# Tuning a minibinder against an SRPBCC family protein

The target is an SRPBCC family protein from the Terrabacteria group, possibly a single domain of it.

Target sequence: MSIDIDAPPEAVWPYLVEPEKTMEWFTALKRFDWTSEPGGVGSTFYWLEEASGRQFNINFETTEWEPNRVFAYRMTDGDFFKSYDERWTIDEIPGGCRFTFNDHIVFPYGPIGWIIGYFAARNAATEGAEIRENLKRIVEAEAN

Starting binder sequence: PYSKEVELVPDPDDDDDMLVKYIISDEDNEDSNIIIEVVIPGLKKADPKTKRAVYLLAKALAAA

This is the structural model for those sequences.
Amino acid sequence: MSIDIDAPPEAVWPYLVEPEKTMEWFTALKRFDWTSEPGGVGSTFYWLEEASGRQFNINFETTEWEPNRVFAYRMTDGDFFKSYDERWTIDEIPGGCRFTFNDHIVFPYGPIGWIIGYFAARNAATEGAEIRENLKRIVEAEAN
Amino acid sequence: PYSKEVELVPDPDDDDDMLVKYIISDEDNEDSNIIIEVVIPGLKKADPKTKRAVYLLAKALAAA
Repeated sequence: MSIDIDAPPEAVWPYLVEPEKTMEWFTALKRFDWTSEPGGVGSTFYWLEEASGRQFNINFETTEWEPNRVFAYRMTDGDFFKSYDERWTIDEIPGGCRFTFNDHIVFPYGPIGWIIGYFAARNAATEGAEIRENLKRIVEAEAN
Repeated sequence: PYSKEVELVPDPDDDDDMLVKYIISDEDNEDSNIIIEVVIPGLKKADPKTKRAVYLLAKALAAA
């Protein structure tokens, strides 16, 4: 899932890794706290994420860190998901950059996990496109 | 536009379970995927007819 942004990678990067900026565009994210020194492989952080009217606590560890290019992480502990892996990349292109969002999320068994997992799969493209458009709009406004 | 693929795969963490795997791809960017998996308890031990029924249901729901 990707979107082209008319701004350099350096303008996008803070919106991936600075909690207050991330929460401007990633509206499902209700809280984002670094729990170690921010940044670098092995750094840790906490999310409070909302899905289907429920809030979920997730602790992550950074697995890839290349400033202005790659931010990837995996869940180490949480109160709901069985696993949660994400990889955000920024690639230079003529006139700007391309932001790409890769997810691998495993939902637990049971009615709640099945319901939330089904709706996440059903709506992933549409909801993902909307929040990526939010990122594009915010970053481009700042760059101008 | 997006495409959705559905697979049944073994759960590597539990010998009795399978995962319904949803692969959501951007038709314009084949290198970018969203993978969502849901645990289906006990499905690995179910008969082939039941496995196929779960697969067909998941595929029909993904197409909606």

All structures and changes in binding described here are computational predictions, and none has been checked by experiment.

## Trial 1

Problem: How does the starting binder respond to Y2W in its first strand, N29D in a loop and V38A in its third strand?

Solution: It ranks worse and cannot be placed reliably on the target. Originally, Y2 lies against target M1 and A125 and hydrogen-bonds to R132, N29 bonds to target S2, and V38 touches target W114. Added bulk, a new charge or a shortened hydrophobic side chain could each be responsible. The start remains the working design.

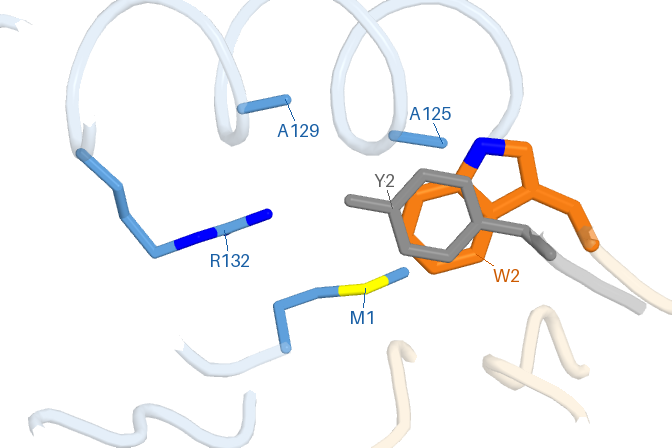
Binder Y2W near target M1, A125, A129 and R132, with the old side chain gray, the new one orange and target residues blue. Only one of the repeated predictions is pictured each time, with dashes for its possible hydrogen bonds; the text counts only contacts that most of the models share.

## Trial 2

Problem: What happens with D17N in the second strand plus N33S and V38I in the third?

Solution: Predicted affinity increases, and all three mutations enter the working design. I38 keeps valine's contact with target W114 and also reaches G117, where the lack of a side chain plausibly leaves room. S33 preserves the backbone bonds to target N102 and D103, while position 17 makes no lasting contact. Binder V39 loses its backbone bond to target F107. No single mutation can be credited.

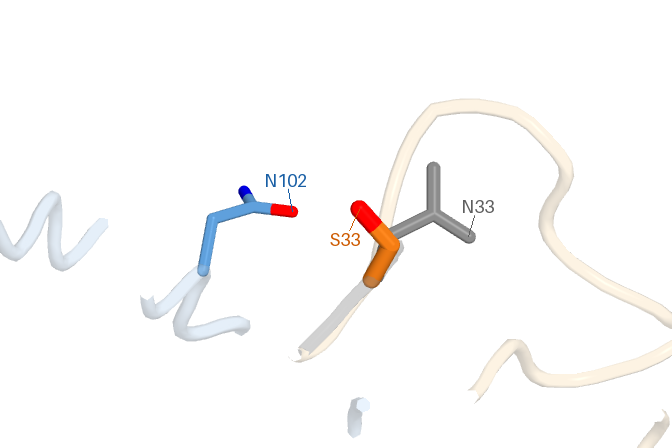
Binder N33S beside target N102.

## Trial 3

Problem: Do the loop mutations D31N and S32F, with I34L in the third strand, help?

Solution: The set is predicted to be harmful and is dropped. D31 only grazed target N102, but S32 bonded to the backbone of target M1, and I34 nestled among target M1, F101, D103 and A124. A large ring or differently branched side chain may fit poorly here, though the mutant yields no trustworthy complex to inspect.

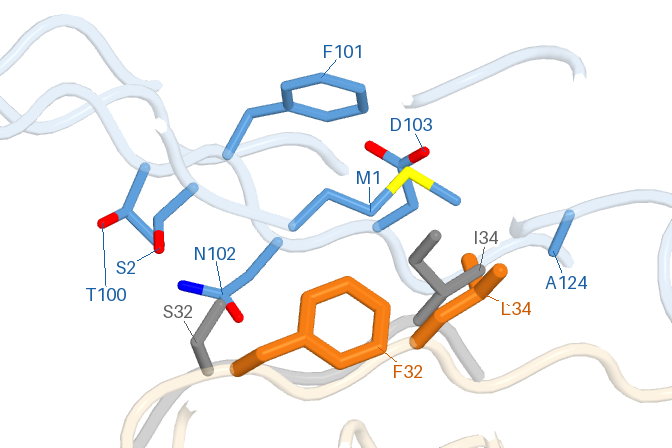
Binder I34L and S32F among target M1, S2, T100, F101, N102, D103 and A124.

## Trial 4

Problem: What follows from pairing D13V in a loop with L61V in the helix?

Solution: The pair scores below the working design and is set aside. D13 formed a salt bridge with target K82, whereas the short, uncharged valine finds no stable partner. V61 still touches target Y118, as leucine did. Losing the salt bridge without a replacement is a plausible cause, although binder P41 also leaves target W114.

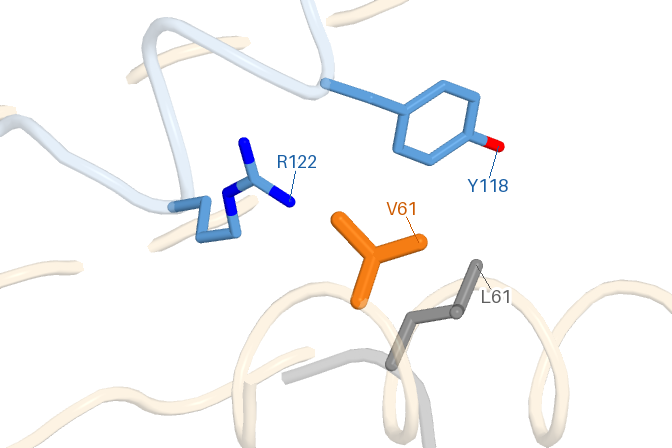
Binder L61V near target Y118 and R122.

## Trial 5

Problem: Does K21R, exchanging positive side chains in the second strand, matter?

Solution: It is predicted to be harmless but no improvement, so K21 stays. Neither residue engages the target consistently, which probably explains the indifference.

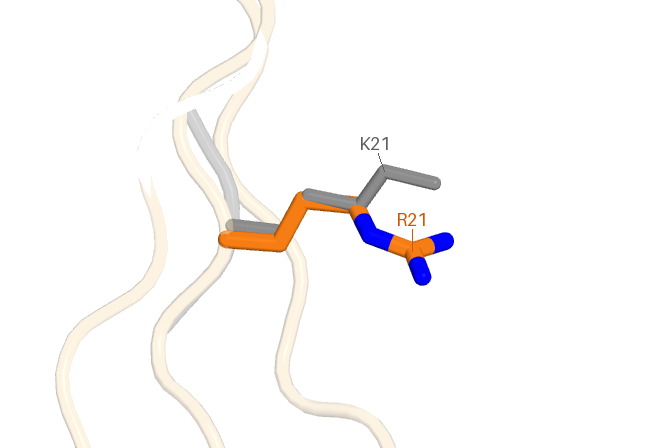
Binder K21R, with no target residue near enough to show.

## Trial 6

Problem: How does I36L, moving a side-chain branch in the third strand, fare?

Solution: Predicted affinity is about unchanged, and I36 is retained. Leucine keeps isoleucine's contacts with target F107 and A121 and adds I105 and A120. This hydrophobic patch seems to accept either shape, and extra contacts need not mean a better design.

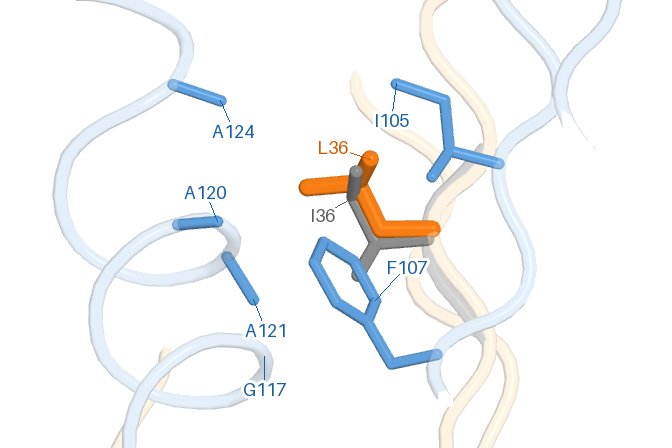
Binder I36L among target I105, F107, G117, A120, A121 and A124.

## Trial 7

Problem: What does V39P, a proline late in the third strand, do?

Solution: It is predicted to be helpful and joins the working design. Valine touched target K82 and Y109, while proline rests against F107, P108 and Y109, keeping a backbone bond to W114. Proline cannot donate a backbone hydrogen bond, but this position's bond to target F107 was already gone, so its rigid ring may fit at little cost. Binder D11 and N17 also gain hydrogen bonds to target Y109.

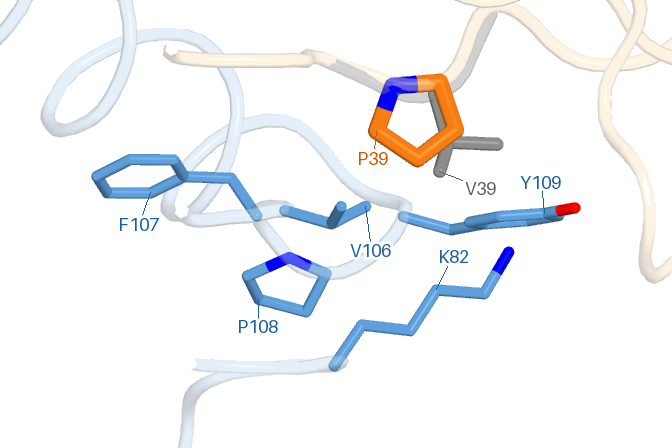
Binder V39P near target K82, V106, F107, P108 and Y109.

## Trial 8

Problem: What if L61V returns, now with Y22F in the second strand?

Solution: This design is expected to be a stronger binder, and both mutations are kept. Without tyrosine's hydroxyl, F22 touches target Y118 as well as A121. V61 gives up a backbone bond to target Y118 but lies against both Y118 and R122. Binder I38 also reaches target Y118, and binder A64 meets target R122, suggesting closer packing along this helix. L61V has now appeared with opposite outcomes, so its own effect is unresolved.

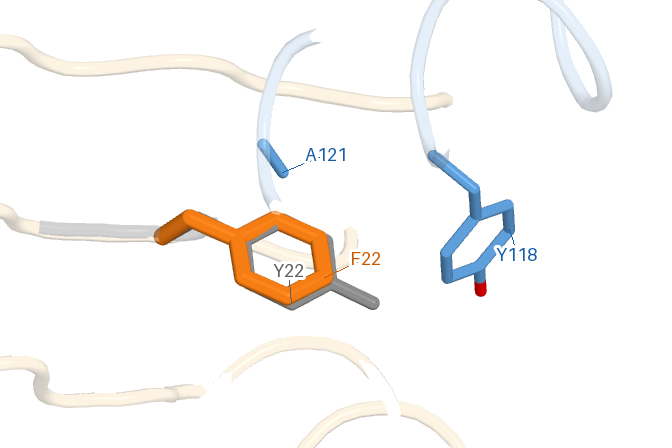
Binder Y22F beside target Y118 and A121.

## Trial 9

Problem: How do D11Q in a loop and I24F in the second strand perform together?

Solution: They rank far worse and are discarded. Neutral Q11 loses aspartate's salt bridge to target K82 and hydrogen bond to Y109, and binder D13 also parts from K82. The larger F24 meets target A121 and A124 instead of isoleucine's partners, M1 and A125. Either the detached loop or the shifted packing could account for the drop.

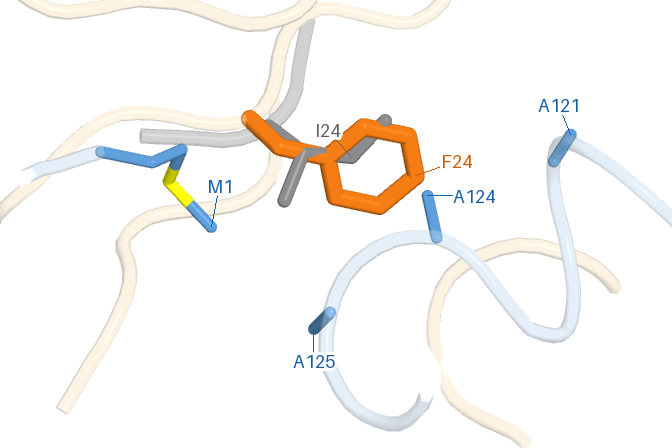
Binder I24F near target M1, A121, A124 and A125.

## Trial 10

Problem: What comes of P41Y, an aromatic ring at the end of the third strand?

Solution: It scores level with the working design, which keeps P41. Proline touches target W114, and tyrosine touches target Y109 instead. Trading one aromatic partner for another appears to be an even exchange.

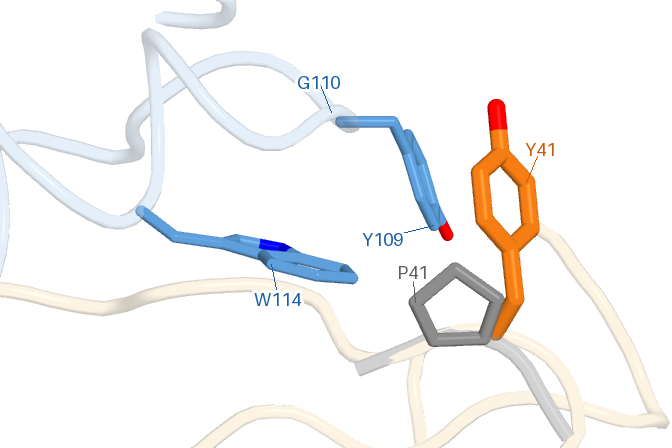
Binder P41Y near target Y109, G110 and W114.

## Trial 11

Problem: What is the effect of K4L in the first strand with the loop mutations N29R and D31L?

Solution: Predicted affinity decreases sharply, and none is adopted. R29 retains the hydrogen bond to target S2 and gains a salt bridge with target D4, but it also presses against target R98, where like charges may repel. L4 loses lysine's light contact with target R122 and A125, and position 31 still only brushes target N102. The cause is not isolated, but a new salt bridge clearly guarantees nothing.

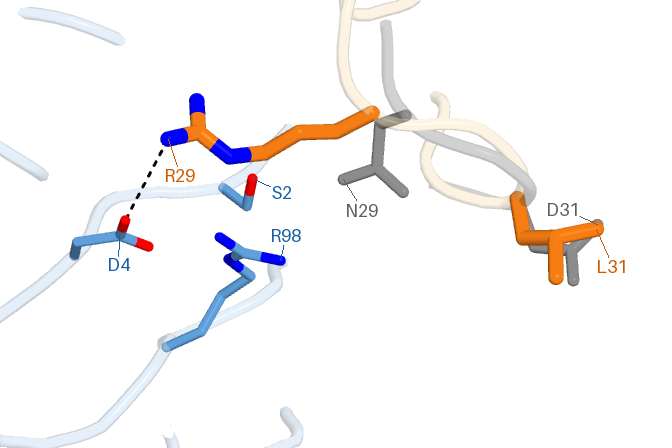
Binder N29R and D31L with target S2, D4 and R98.

## Trial 12

Problem: Does N17Y in the second strand change the ranking?

Solution: The mutation is predicted to be neutral, so N17 remains. Asparagine hydrogen-bonds to target Y109, whereas tyrosine packs against it. With both a hydroxyl and a ring, that target residue seems to suit either kind of partner.

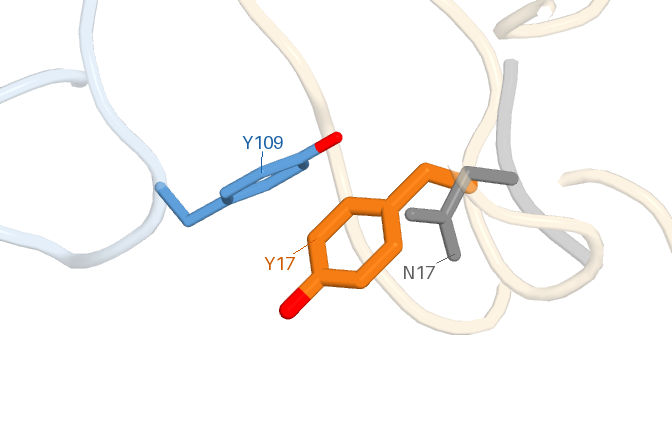
Binder N17Y beside target Y109.

## Trial 13

Problem: How does the third strand respond to I38F and P39S?

Solution: The result is expected to be a much weaker binder and is rejected. No dependable bound arrangement emerges. I38 fitted against target W114, G117 and Y118, where phenylalanine may be too bulky. Serine, small and polar, would offer less than proline to target F107, P108 and Y109. Their separate effects are unknown.

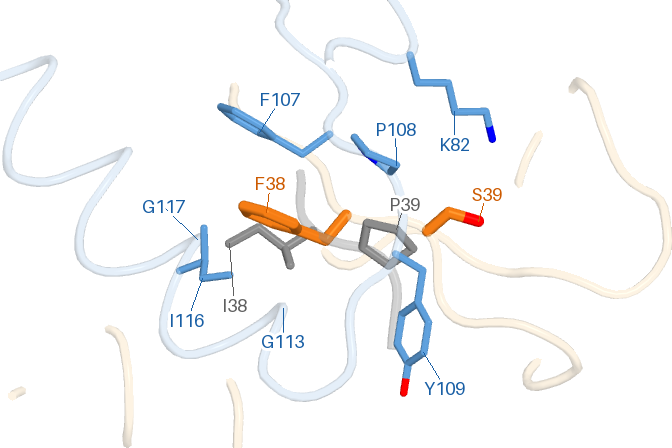
Binder I38F and P39S near target K82, F107, P108, Y109, G113, I116 and G117.

## Trial 14

Problem: What happens when D31S removes a negative charge from a loop?

Solution: The design ranks about the same, and D31 stays. Both side chains only skim target N102, so the charge probably contributes little. Binder N29 loses its bond to target S2 without an evident penalty.

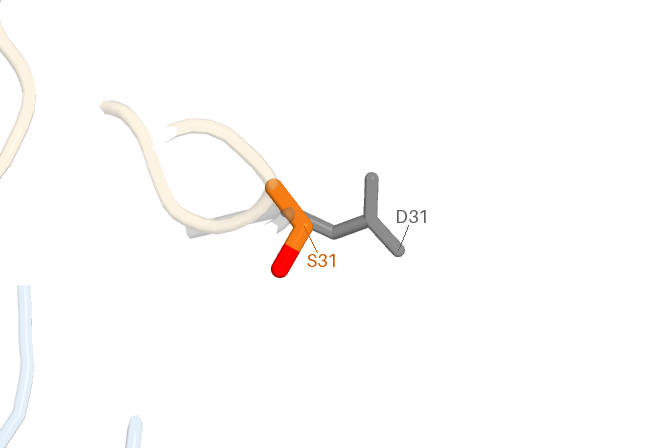
Binder D31S, with no target residue within drawing range.

## Trial 15

Problem: Is there a benefit from S25A in the second strand, S32V in a loop and E37I in the third strand?

Solution: The combination scores far below the working design and is left behind. I37 keeps the backbone pairing and the packing on target H104 and V106, but cannot make glutamate's hydrogen bond to H104. V32 touches target M1 and T100 but loses serine's bond to the M1 backbone, and A25 loses a faint contact with that methionine. Binder D11 and D13 also lose their salt bridges to target K82. Together, these polar losses may outweigh the added packing.

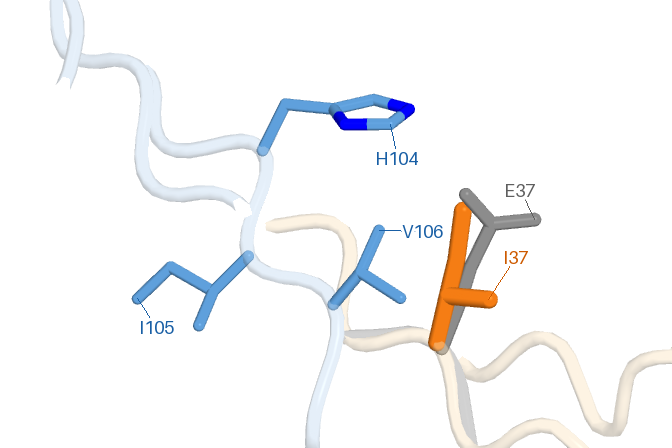
Binder E37I beside target H104, I105 and V106.

## Trial 16

Problem: What do P1G, D13W and D47S, all outside the strands and helix, bring?

Solution: They rank better and become part of the working design. W13 gives up the salt bridge to target K82 but spreads across K82, S83 and V106, and binder D11 also loses its salt bridge. Unlike valine in trial 4, tryptophan may be broad enough to replace charge pairing with packing. Positions 1 and 47 make no lasting target contact before or after, which points toward W13, although it was not tested alone.

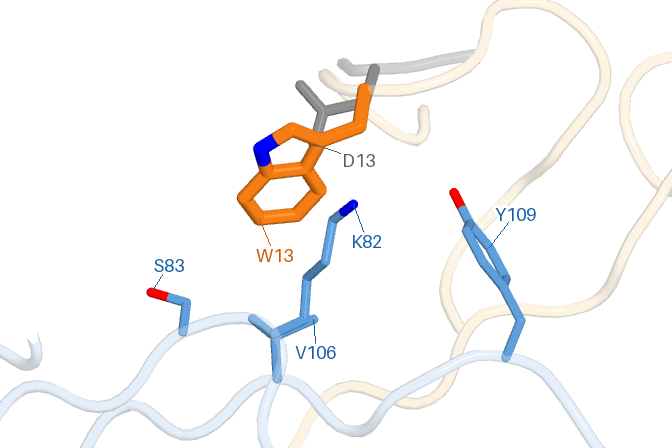
Binder D13W near target K82, S83, V106 and Y109.

## What this target wants from a binder

The best design is the one from trial 16, which ranks far better than the start and has a confidently predicted interface.

Final binder sequence: GYSKEVELVPDPWDDDNMLVKFIISDEDNEDSSIIIEIPIPGLKKASPKTKRAVYLLAKAVAAA

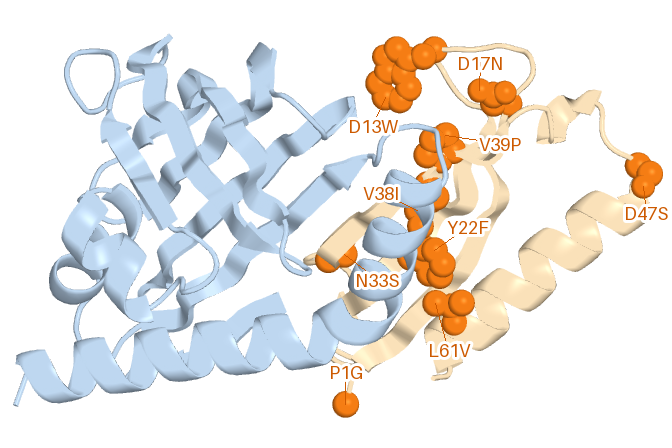
The whole final complex, with the target pale blue, the binder pale orange and side chains that differ from the start as orange spheres.

The predictions favor a binder whose third strand, through positions 33, 35 and 37, pairs backbone to backbone with target D103, I105 and F107. Medium-sized hydrophobic side chains suit this strand: isoleucine at 34, isoleucine or leucine at 36, and isoleucine at 38 against the target helix. Proline at 39, beside target F107, P108 and Y109, is the one improvement shown by a lone mutation.

Around that strand, the favored design places F22 and V61 on target Y118, Y2 and I24 on target M1 and A125, and a broad ring at 13 over target K82 and V106. It keeps hydrogen bonds from binder D11, S32 and E37 to target Y109, M1 and H104, respectively. Binder positions 17, 21, 31 and 41 tolerate the alternatives tried singly.

The predictions argue against alanine or phenylalanine at 38, phenylalanine at 24, arginine at 29 near target R98, valine at 13, and nonpolar replacements at 32 or 37. Each appeared only alongside other mutations, so these cautions are inferences.